# Mutational analysis of a minibinder against RimM

The target is ribosome maturation factor RimM from Geotalea uraniireducens.

Target sequence: MSSGNETVLIGKVSATHGVRGQLRITPFSGDVDSLLTLRSIMVKKPGGEMEIFAVAASKAHGKKVIITLKAFDNINQVLHLVGRELYALREQLPELPEDEYYWCDLLGLQVVTEEGESLGELVDIIVTGSNDVYVVQGSGREILIPALADVVLDVDSDAKRMTVSLPEGLLDL

Starting binder sequence: QEEEEDEEEEEYKKLKLINEIIEKIRKMLKQMGGGSKEAELYLLLLYLKLLKLFRRKNRPFRSRRRYFLRRRKQRR

Predicted starting complex, target first:
């Protein structure tokens, strides 16, 4: 069951913005749009628990997001947040178009062929500047699967399953 | 965090170079009349083999959180 407690790391406070307590956020992986819909953000305390801040407003600023927190209106109130990593509840992330996925939804999927053969679990994603490559760990073997439309045929998040069509020779690598 | 980011950037540059080499080979093969489905398959397999050999493994905090945000399936 997908609960409201799942959190994802979304970015980092890179600086304050202005003197009225706004914050400049650097999104991880460059995804500005996902941050614009957040109603709250979280910072991990030294003991591991989350401190939650309500978002009053957000706007894109180039590759950054400017966020105003409801509780704060002065720069001195937010200086301690600079440098901190930000989290959000997974449920707050916007719905994605077909064939787009959050990486948190891909890690852990069981990967099978069209014929139903299990290849293993998706455990890592390689970023190369071109197509991403999924790392699938099976029993005693590691399989690299290119994230191409002709290869990745279906992703069923509810069943936690990815169905692939392997290029000839891929399993012999 | 800053040292981790430097290592990640260094790996990305290396993997990107592998991709650039594969693309150059693809271009040369097309110029020599070798642009076929078979040639594309061999280039894909070569690319994946090189990635498997040169990617960094055992990166304890690379997988923690940095790639949990949005990525799309490439080219469709």
């Amino acid at each position: 069951m997908s609960s409201g407690n799942e959190t994802v790391l979304i970015g980092k406070v890179s600086a304050t913005h202005g003197v009225r307590g706004q914050l400049r956020i650097t999104p991880f992986s460059g995804d500005v749009d996902s941050l614009l819909t957040l109603r709250s953000i979280m910072v991990k305390k030294p003991g591991g628990e989350m401190e939650i801040f309500a978002v009053a407003a957000s706007k894109a600023h180039g590759k950054k997001v400017i966020i105003t927190l409801k509780a704060f209106d002065n720069i001195n109130q937010v200086l301690h947040l600079v440098g901190r990593e930000l989290y959000a509840l997974r449920e707050q992330l916007p719905e994605l178009p077909e064939d787009e996925y959050y990486w948190c939804d891909l890690l852990g999927l069981q990967v099978v062929t069209e014929e139903g053969e299990s290849l293993g679990e998706l455990v890592d994603i390689i970023v190369t500047g071109s197509n991403d490559v999924y790392v699938v760990q099976g029993s005693g073997r590691e399989i690299l699967i290119p994230a191409l439309a002709d290869v990745v045929l279906d992703v069923d998040s509810d069943a936690k399953r990815m169905t692939v069509s392997l290029p000839e020779g891929l399993l012999d690598l | 965090q800053e040292e981790e980011e430097d290592e990640e950037e260094e790996e990305y540059k290396k993997l990107k170079l592998i991709n650039e080499i594969i693309e150059k080979i693809r271009k040369m093969l097309k110029q020599m009349g070798g642009g076929s489905k078979e040639a594309e398959l061999y280039l894909l397999l070569l690319y994946l083999k090189l990635l498997k050999l040169f990617r960094r493994k055992n990166r304890p905090f690379r997988s923690r959180r940095r790639y949990f945000l949005r990525r799309r399936k490439q080219r469709r």

All structures and effects on binding are computed predictions, and none has been tested experimentally.

## 1. R65K/F68W

Carrying R65K/F68W, the binder is predicted to bind about as strongly as its parent, the starting design. In the binder's loop, F68 rests against target V8. The larger W68 also reaches target I10, S34, L35 and L93 and hydrogen-bonds to S29. K65 trades a faint contact with target L9 for packing against F28. The contacts do not explain why the broader footprint brings no gain, and the parent is retained.

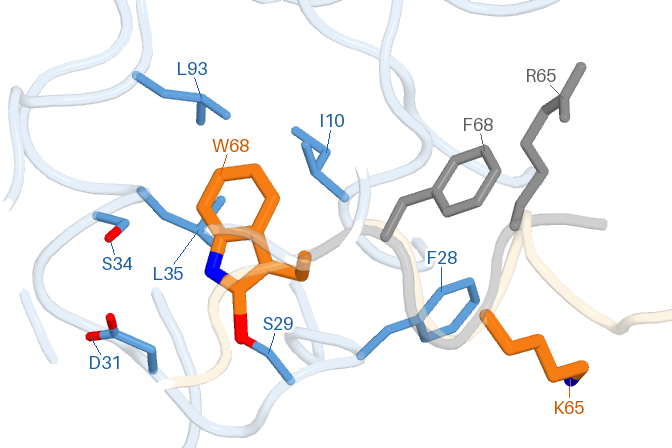
F68W and R65K near target I10, F28, S29, L35 and L93, with old side chains in gray, new ones in orange and target residues in blue. Throughout, dashed lines are the polar contacts of just the one model drawn; the discussion ignores those that don't recur across predictions.

## 2. R66K/R76K

When R66K/R76K is introduced, predicted affinity holds. Both loop mutations preserve positive charge. K66 lies against target F28, which R66 only grazes, and neither side chain at position 76 engages the target consistently. Neither mutation is kept.

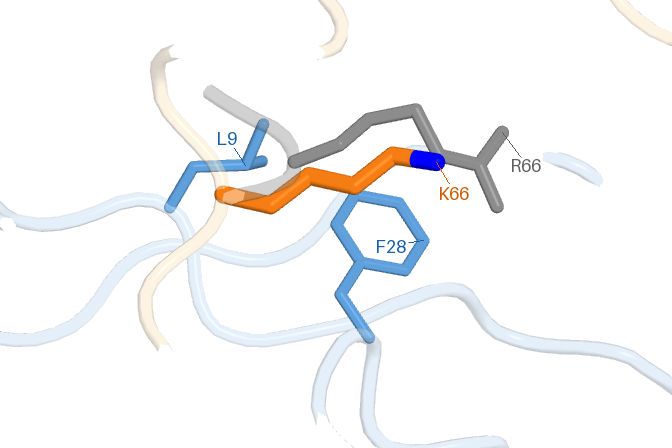
R66K beside target L9 and F28.

## 3. R65T/K73R/R75P

The next variant, R65T/K73R/R75P, leaves modeled binding about the same. On the binder's strand, R73 keeps the backbone hydrogen bond and salt bridge that K73 makes with target D99, and the bond to the V152 backbone, but loses packing against A147, L148 and A149. T65 and P75, like the arginines they replace, only brush the target. The parent stands.

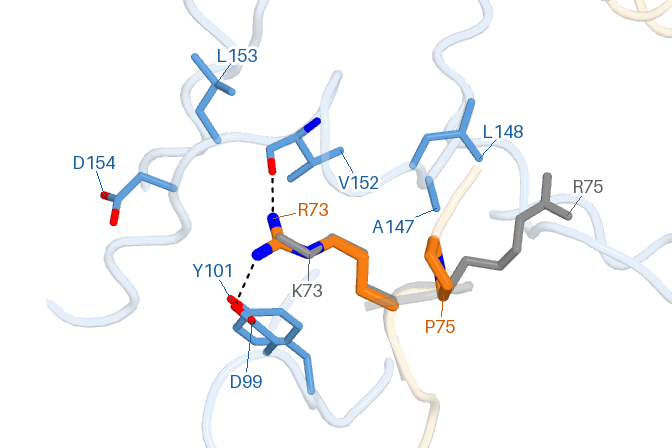
K73R and R75P with target D99, Y101, A147, L148 and V152.

## 4. Y12R/L41K/K73Q

For Y12R/L41K/K73Q, the prediction is a neutral change. Q73 preserves the hydrogen bonds to the backbone of target D99 and V152 but gives up the D99 salt bridge and some packing. K41, in the second helix, adds a salt bridge to target E168, while R12 loses the tyrosine's marginal contacts. Gains and losses may offset each other, and the variant is set aside.

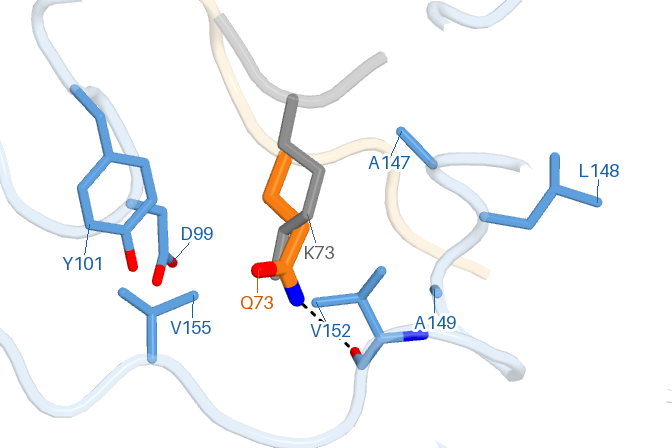
K73Q among target D99, Y101, A147, L148, A149 and V152.

## 5. R72K

With R72K, the binder's modeled interaction roughly matches that of the parent. The strand lysine still lies against target E100 but lacks the arginine's salt bridge, suggesting that this ion pair contributes little. The mutation is not kept.

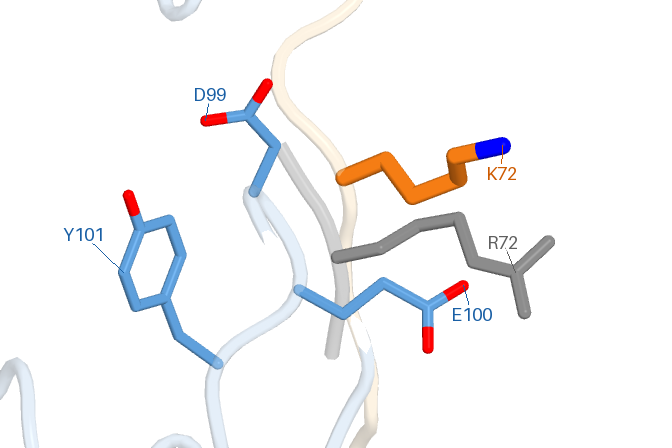
R72K alongside target D99, E100 and Y101.

## 6. R72T

When R72T is introduced, predicted affinity rises. The pose shifts, and position 72 leaves target E100 to take up the backbone hydrogen bond with Y101 that binder R71 makes in the starting design. T72 nestles against target Y101, W103 and Y134 and hydrogen-bonds to D132 and Y134. Threonine favors strands and offers both a methyl and a hydroxyl, which plausibly suits this partly aromatic, partly polar site better than a long cation does.

Elsewhere, binder L15, Y47 and R64 gain packing against target I126, T128 and D124, respectively, so the benefit may extend beyond the mutated site. This variant becomes the parent.

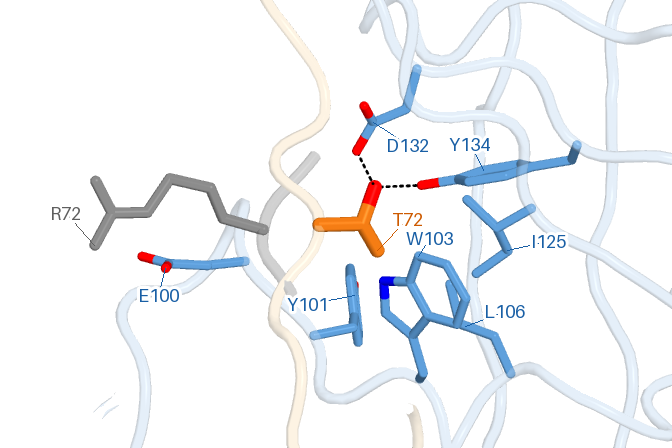
R72T with target E100, Y101, W103, D132 and Y134.

## 7. R59L

R59L is expected to leave binding essentially unchanged. The loop arginine forms a salt bridge with target D124, whereas leucine makes no lasting contact. Binder R55 and R64 also lose their contacts with D124, so pairing with this aspartate appears dispensable. The parent is retained.

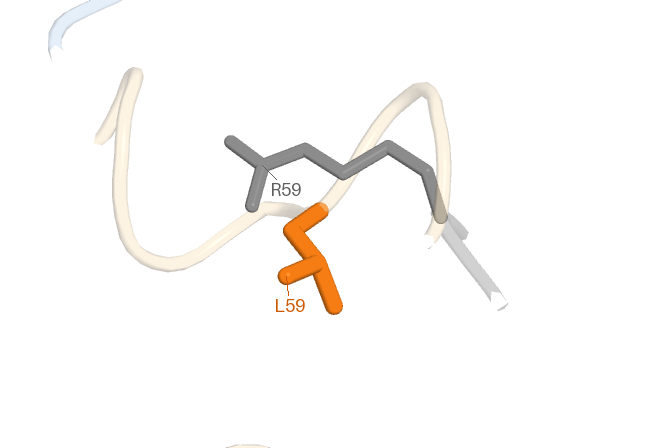
R59L, with the old binder superimposed on the new pose and no target residue near enough to be drawn.

## 8. R55K

The predicted result for R55K is a neutral change. From the second helix, R55 forms salt bridges with target D124 and E142 and lies against V135. Lysine sustains none of these interactions. As in variant 7, this acidic patch seems to add little, perhaps because exposed ion pairs compete with water. R55 stays.

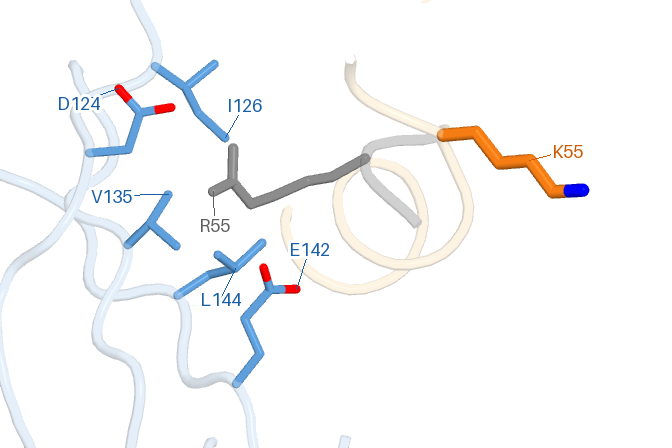
R55K near target D124, I126, V135, E142 and L144.

## 9. L45T/R65Y/T72Y

Carrying L45T/R65Y/T72Y, the binder forms a weaker predicted interaction than the parent. In the second helix, L45 covers target G169, L170 and L173, but the smaller, more polar threonine reaches only L173. Y65 loses the arginine's salt bridge to target E85 and its packing against L9.

Y72 keeps the hydrogen bonds to target Y101 and D132 and reaches L106 and I125, but no longer packs against Y101 and W103 or hydrogen-bonds to Y134. Any of the three mutations could be responsible, and all are discarded.

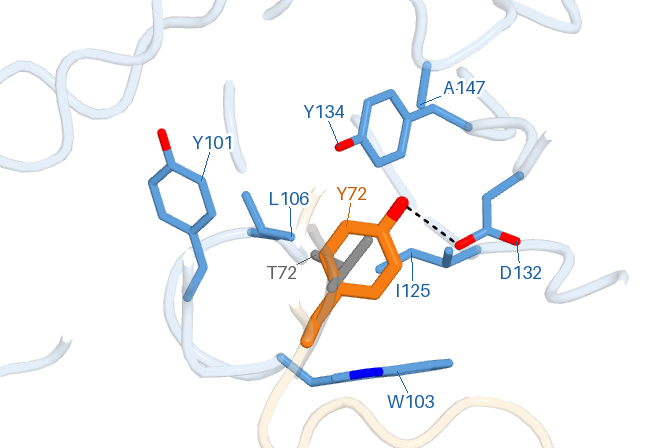
T72Y among target Y101, W103, L106, I125, D132 and Y134.

## 10. K49R/R75K

When K49R/R75K is introduced, computed affinity stays about level. Either basic residue at helical position 49 lies against target L173. K75 preserves the backbone hydrogen bonds to target A147 and A149 and adds contact with N131. These conservative exchanges disturb little and are not carried forward.

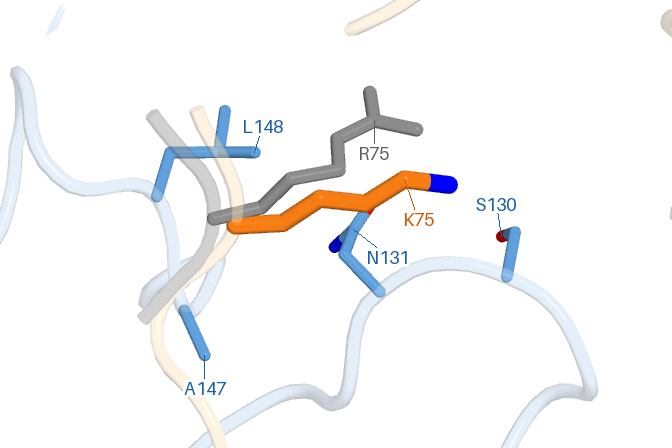
R75K beside target S130, N131, A147 and L148.

## 11. L45Y/K52I/R66Y

The combination L45Y/K52I/R66Y is predicted to worsen binding. Y45 contacts target P167 and L173 and hydrogen-bonds to the E168 backbone, but abandons G169 and L170. Further along the helix, I52 touches target L144 and L173 but cannot replace the lysine's hydrogen bonds to the backbone of E142 and L173. Y66 adds contact with target L9 and a hydrogen bond to E85.

Variant 9 also loses the contacts of position 45 with target G169 and L170, which hints that leucine fits better there, although neither variant isolates it. The parent is retained.

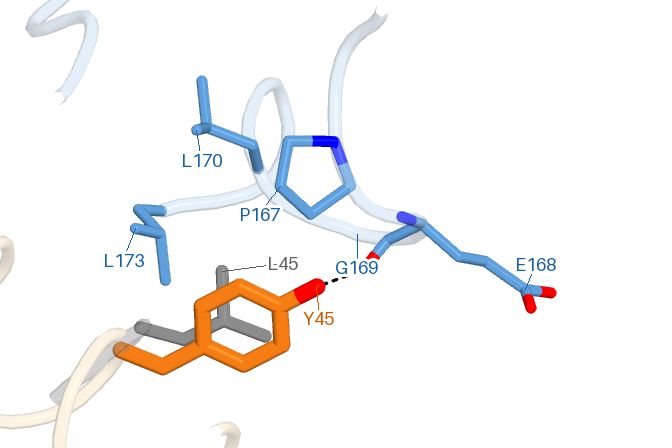
L45Y against target P167, E168, G169, L170 and L173.

## 12. L44M/R75L

For L44M/R75L, the models indicate a neutral change. M44 remains a flexible hydrophobic contact on the second helix, meeting target P167 instead of P146. L75 maintains the backbone bonds to target A147 and A149, as lysine does, so the positive charge at this position seems unnecessary. Neither mutation is kept.

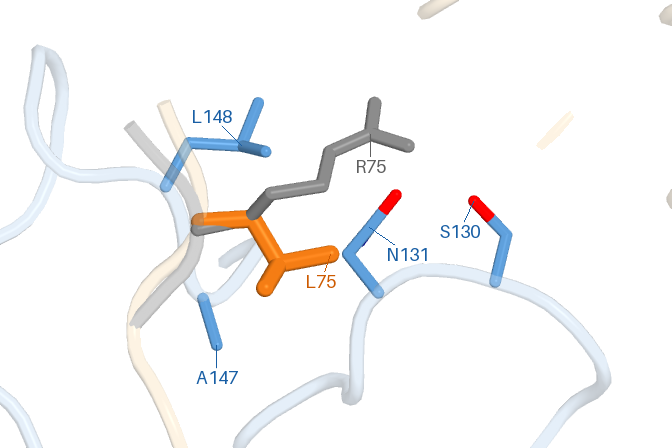
R75L next to target S130, N131, A147 and L148.

## 13. L41H/Y67E

With L41H/Y67E, the binder's predicted interaction is stronger than the parent's. L41 only skims target P167 and E168, whereas H41 rests against both and hydrogen-bonds to the E168 backbone. A flat ring with polar nitrogens is a reasonable match for a proline next to exposed backbone.

In the loop, E67 exchanges the tyrosine's packing against target W103 for a backbone hydrogen bond with L9, and binder R71 gains a salt bridge to target E100. The contributions of the two mutations cannot be separated, and both pass into the new parent.

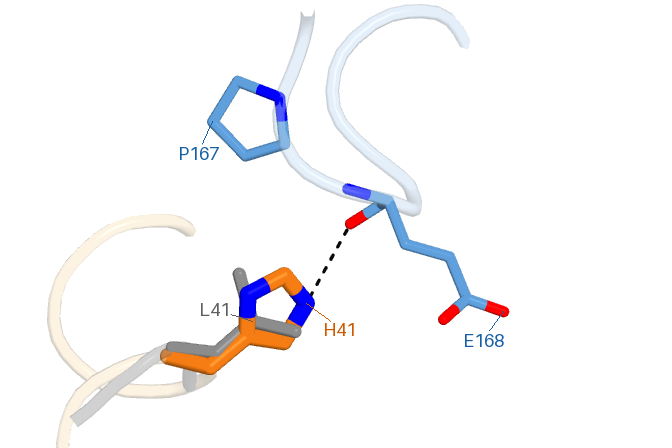
L41H with target P167 and E168.

## 14. L15A/S63M/R70G

When L15A/S63M/R70G is introduced, predicted affinity falls. G70 keeps the backbone hydrogen bond with target W103 but has no side chain to lay against it, and may loosen the loop just before the strand. Position 15, in the first helix, makes only glancing contacts before and after, and position 63 has no persistent partner, though binder N19 loses its bond to the target T128 backbone. R70G is a plausible but unproven cause, and the parent stands.

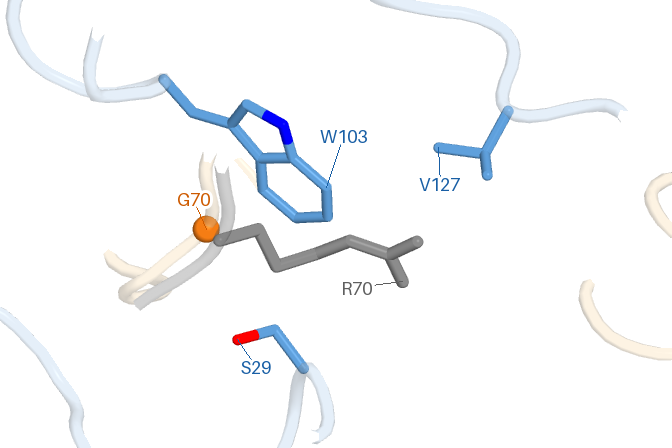
R70G with target S29, W103 and V127.

## 15. Y47H/L69G/Q74I

The variant Y47H/L69G/Q74I is predicted to improve binding. Just past the strand, I74 retains the backbone bond to target D99 and the contacts with Y101, Y134, A147 and V152. It gives up the glutamine's hydrogen bond to Y134 but extends to L148 and A149, and this largely nonpolar pocket plausibly prefers a branched hydrocarbon.

The other mutations remove contacts. H47 loses the tyrosine's hydrogen bond and packing with target T128, while G69 loses backbone-mediated bonds to L9 and S29 and packing against I10, L93 and Y102. Meanwhile, binder L15, N19 and L51 gain contacts with target I126, S130 and T128, respectively. No single mutation can be credited, and all three enter the new parent.

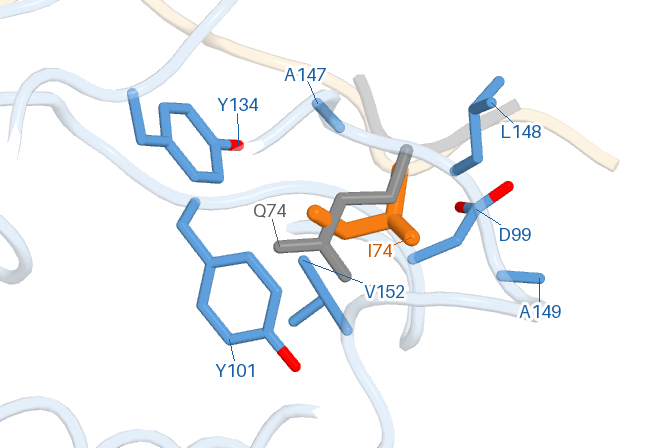
Q74I among target D99, Y101, Y134, A147, L148, A149 and V152.

## 16. K16Y/L51I

The computed outcome for K16Y/L51I is a neutral change. In the second helix, L51 contacts target T128 and V133, while I51 meets I126 and L144, apparently exchanging one hydrophobic fit for a comparable one. Position 16 stays at the fringe of target T128. The parent is retained.

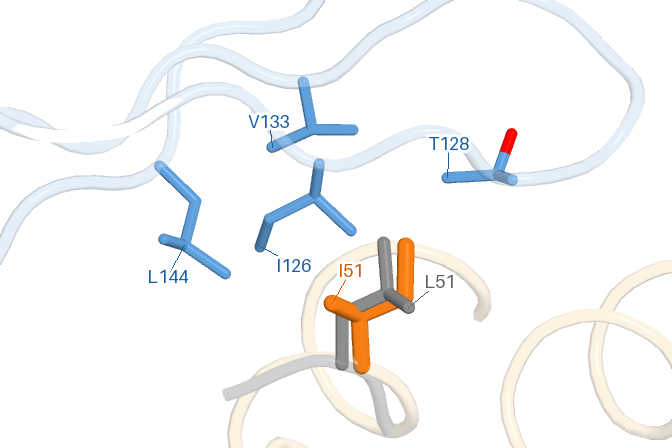
L51I near target I126, T128, V133 and L144.

## 17. K73R

Carrying K73R, the binder is expected to bind about as well as the parent. Both long, basic side chains lie along target D99 and E100, so the strand seems to accept either. K73 stays.

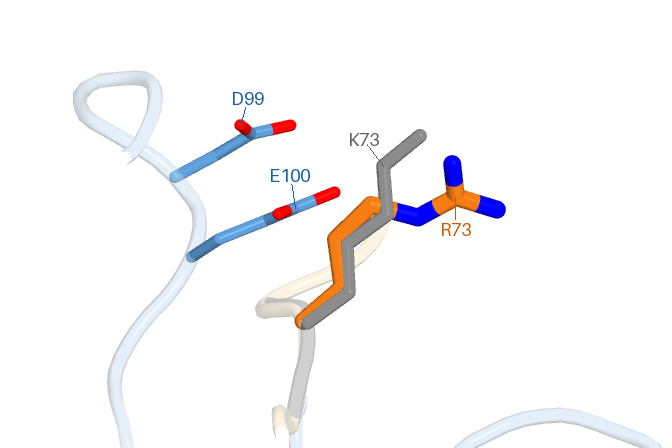
K73R alongside target D99 and E100.

## 18. L44F/L51K/I74H

When L44F/L51K/I74H is introduced, predicted affinity falls sharply. L44 sits against target P146, L148 and P167, but the bulky, rigid F44 merely grazes P167. K51 brings charge to a nonpolar site and loses contact with target T128 and V133. H74 hydrogen-bonds to target Y134 but withdraws from L148 and A149, resembling the earlier glutamine.

Binder L48 also loses contact with target P146, and K52 its bond to the L173 backbone. Erosion of hydrophobic packing in both the helix and the tail probably explains the large drop, though each mutation's share is unknown. The variant is discarded.

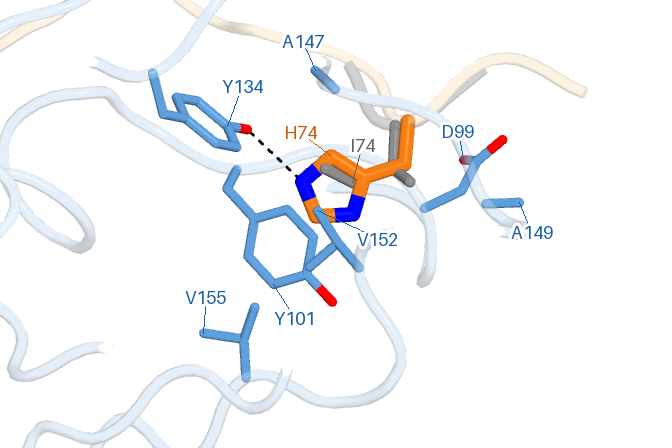
I74H with target D99, Y101, Y134, A147, A149 and V152.

## Final design and target preferences

The best design is variant 15, which carries L41H/Y47H/Y67E/L69G/R72T/Q74I relative to the start. It is predicted to bind far better than the starting design, and its interface is modeled with confidence.

Final binder sequence: QEEEEDEEEEEYKKLKLINEIIEKIRKMLKQMGGGSKEAEHYLLLLHLKLLKLFRRKNRPFRSRRREFGRRTKIRR

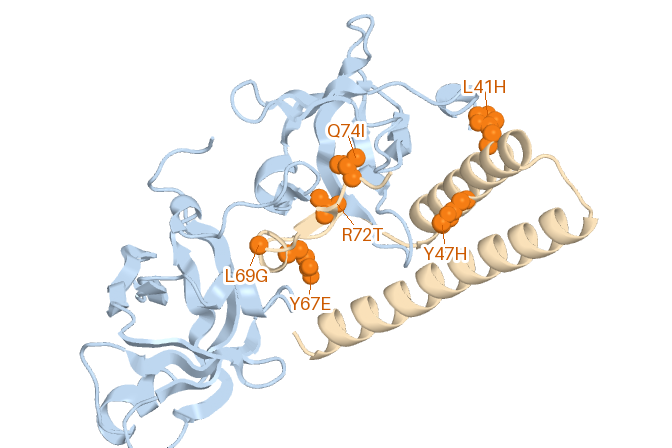
The final complex, with the target in pale blue, the binder in pale orange and side chains that differ from the start as orange spheres.

The predictions favor a binder that combines a hydrophobic helix face with a backbone-paired strand. On the helix, leucines 44, 45, 48 and 51 cover target V133, P146, L148, P167, L170 and L173. Methionine at 44 and isoleucine at 51 are tolerated. Beside this face, H41 and K52 supply hydrogen bonds to the target backbone.

In and around the strand, binder positions 70, 72, 74 and 75 pair with the backbone of target W103, Y101, D99 and A147/A149, respectively. The best-supported preference is for small, polar threonine at 72, next to target D132 and Y134. The models also favor, with less certainty, isoleucine at 74 in the pocket lined by target Y101, Y134 and V152, and a side chain at 70 that can lie against W103.

Salt bridges to target D124 and E142, and exchanges between lysine and arginine, make little predicted difference. The substitutions to avoid, all seen only in combinations, are phenylalanine at 44, threonine or tyrosine at 45, lysine at 51, isoleucine at 52, glycine at 70, tyrosine at 72 and histidine at 74.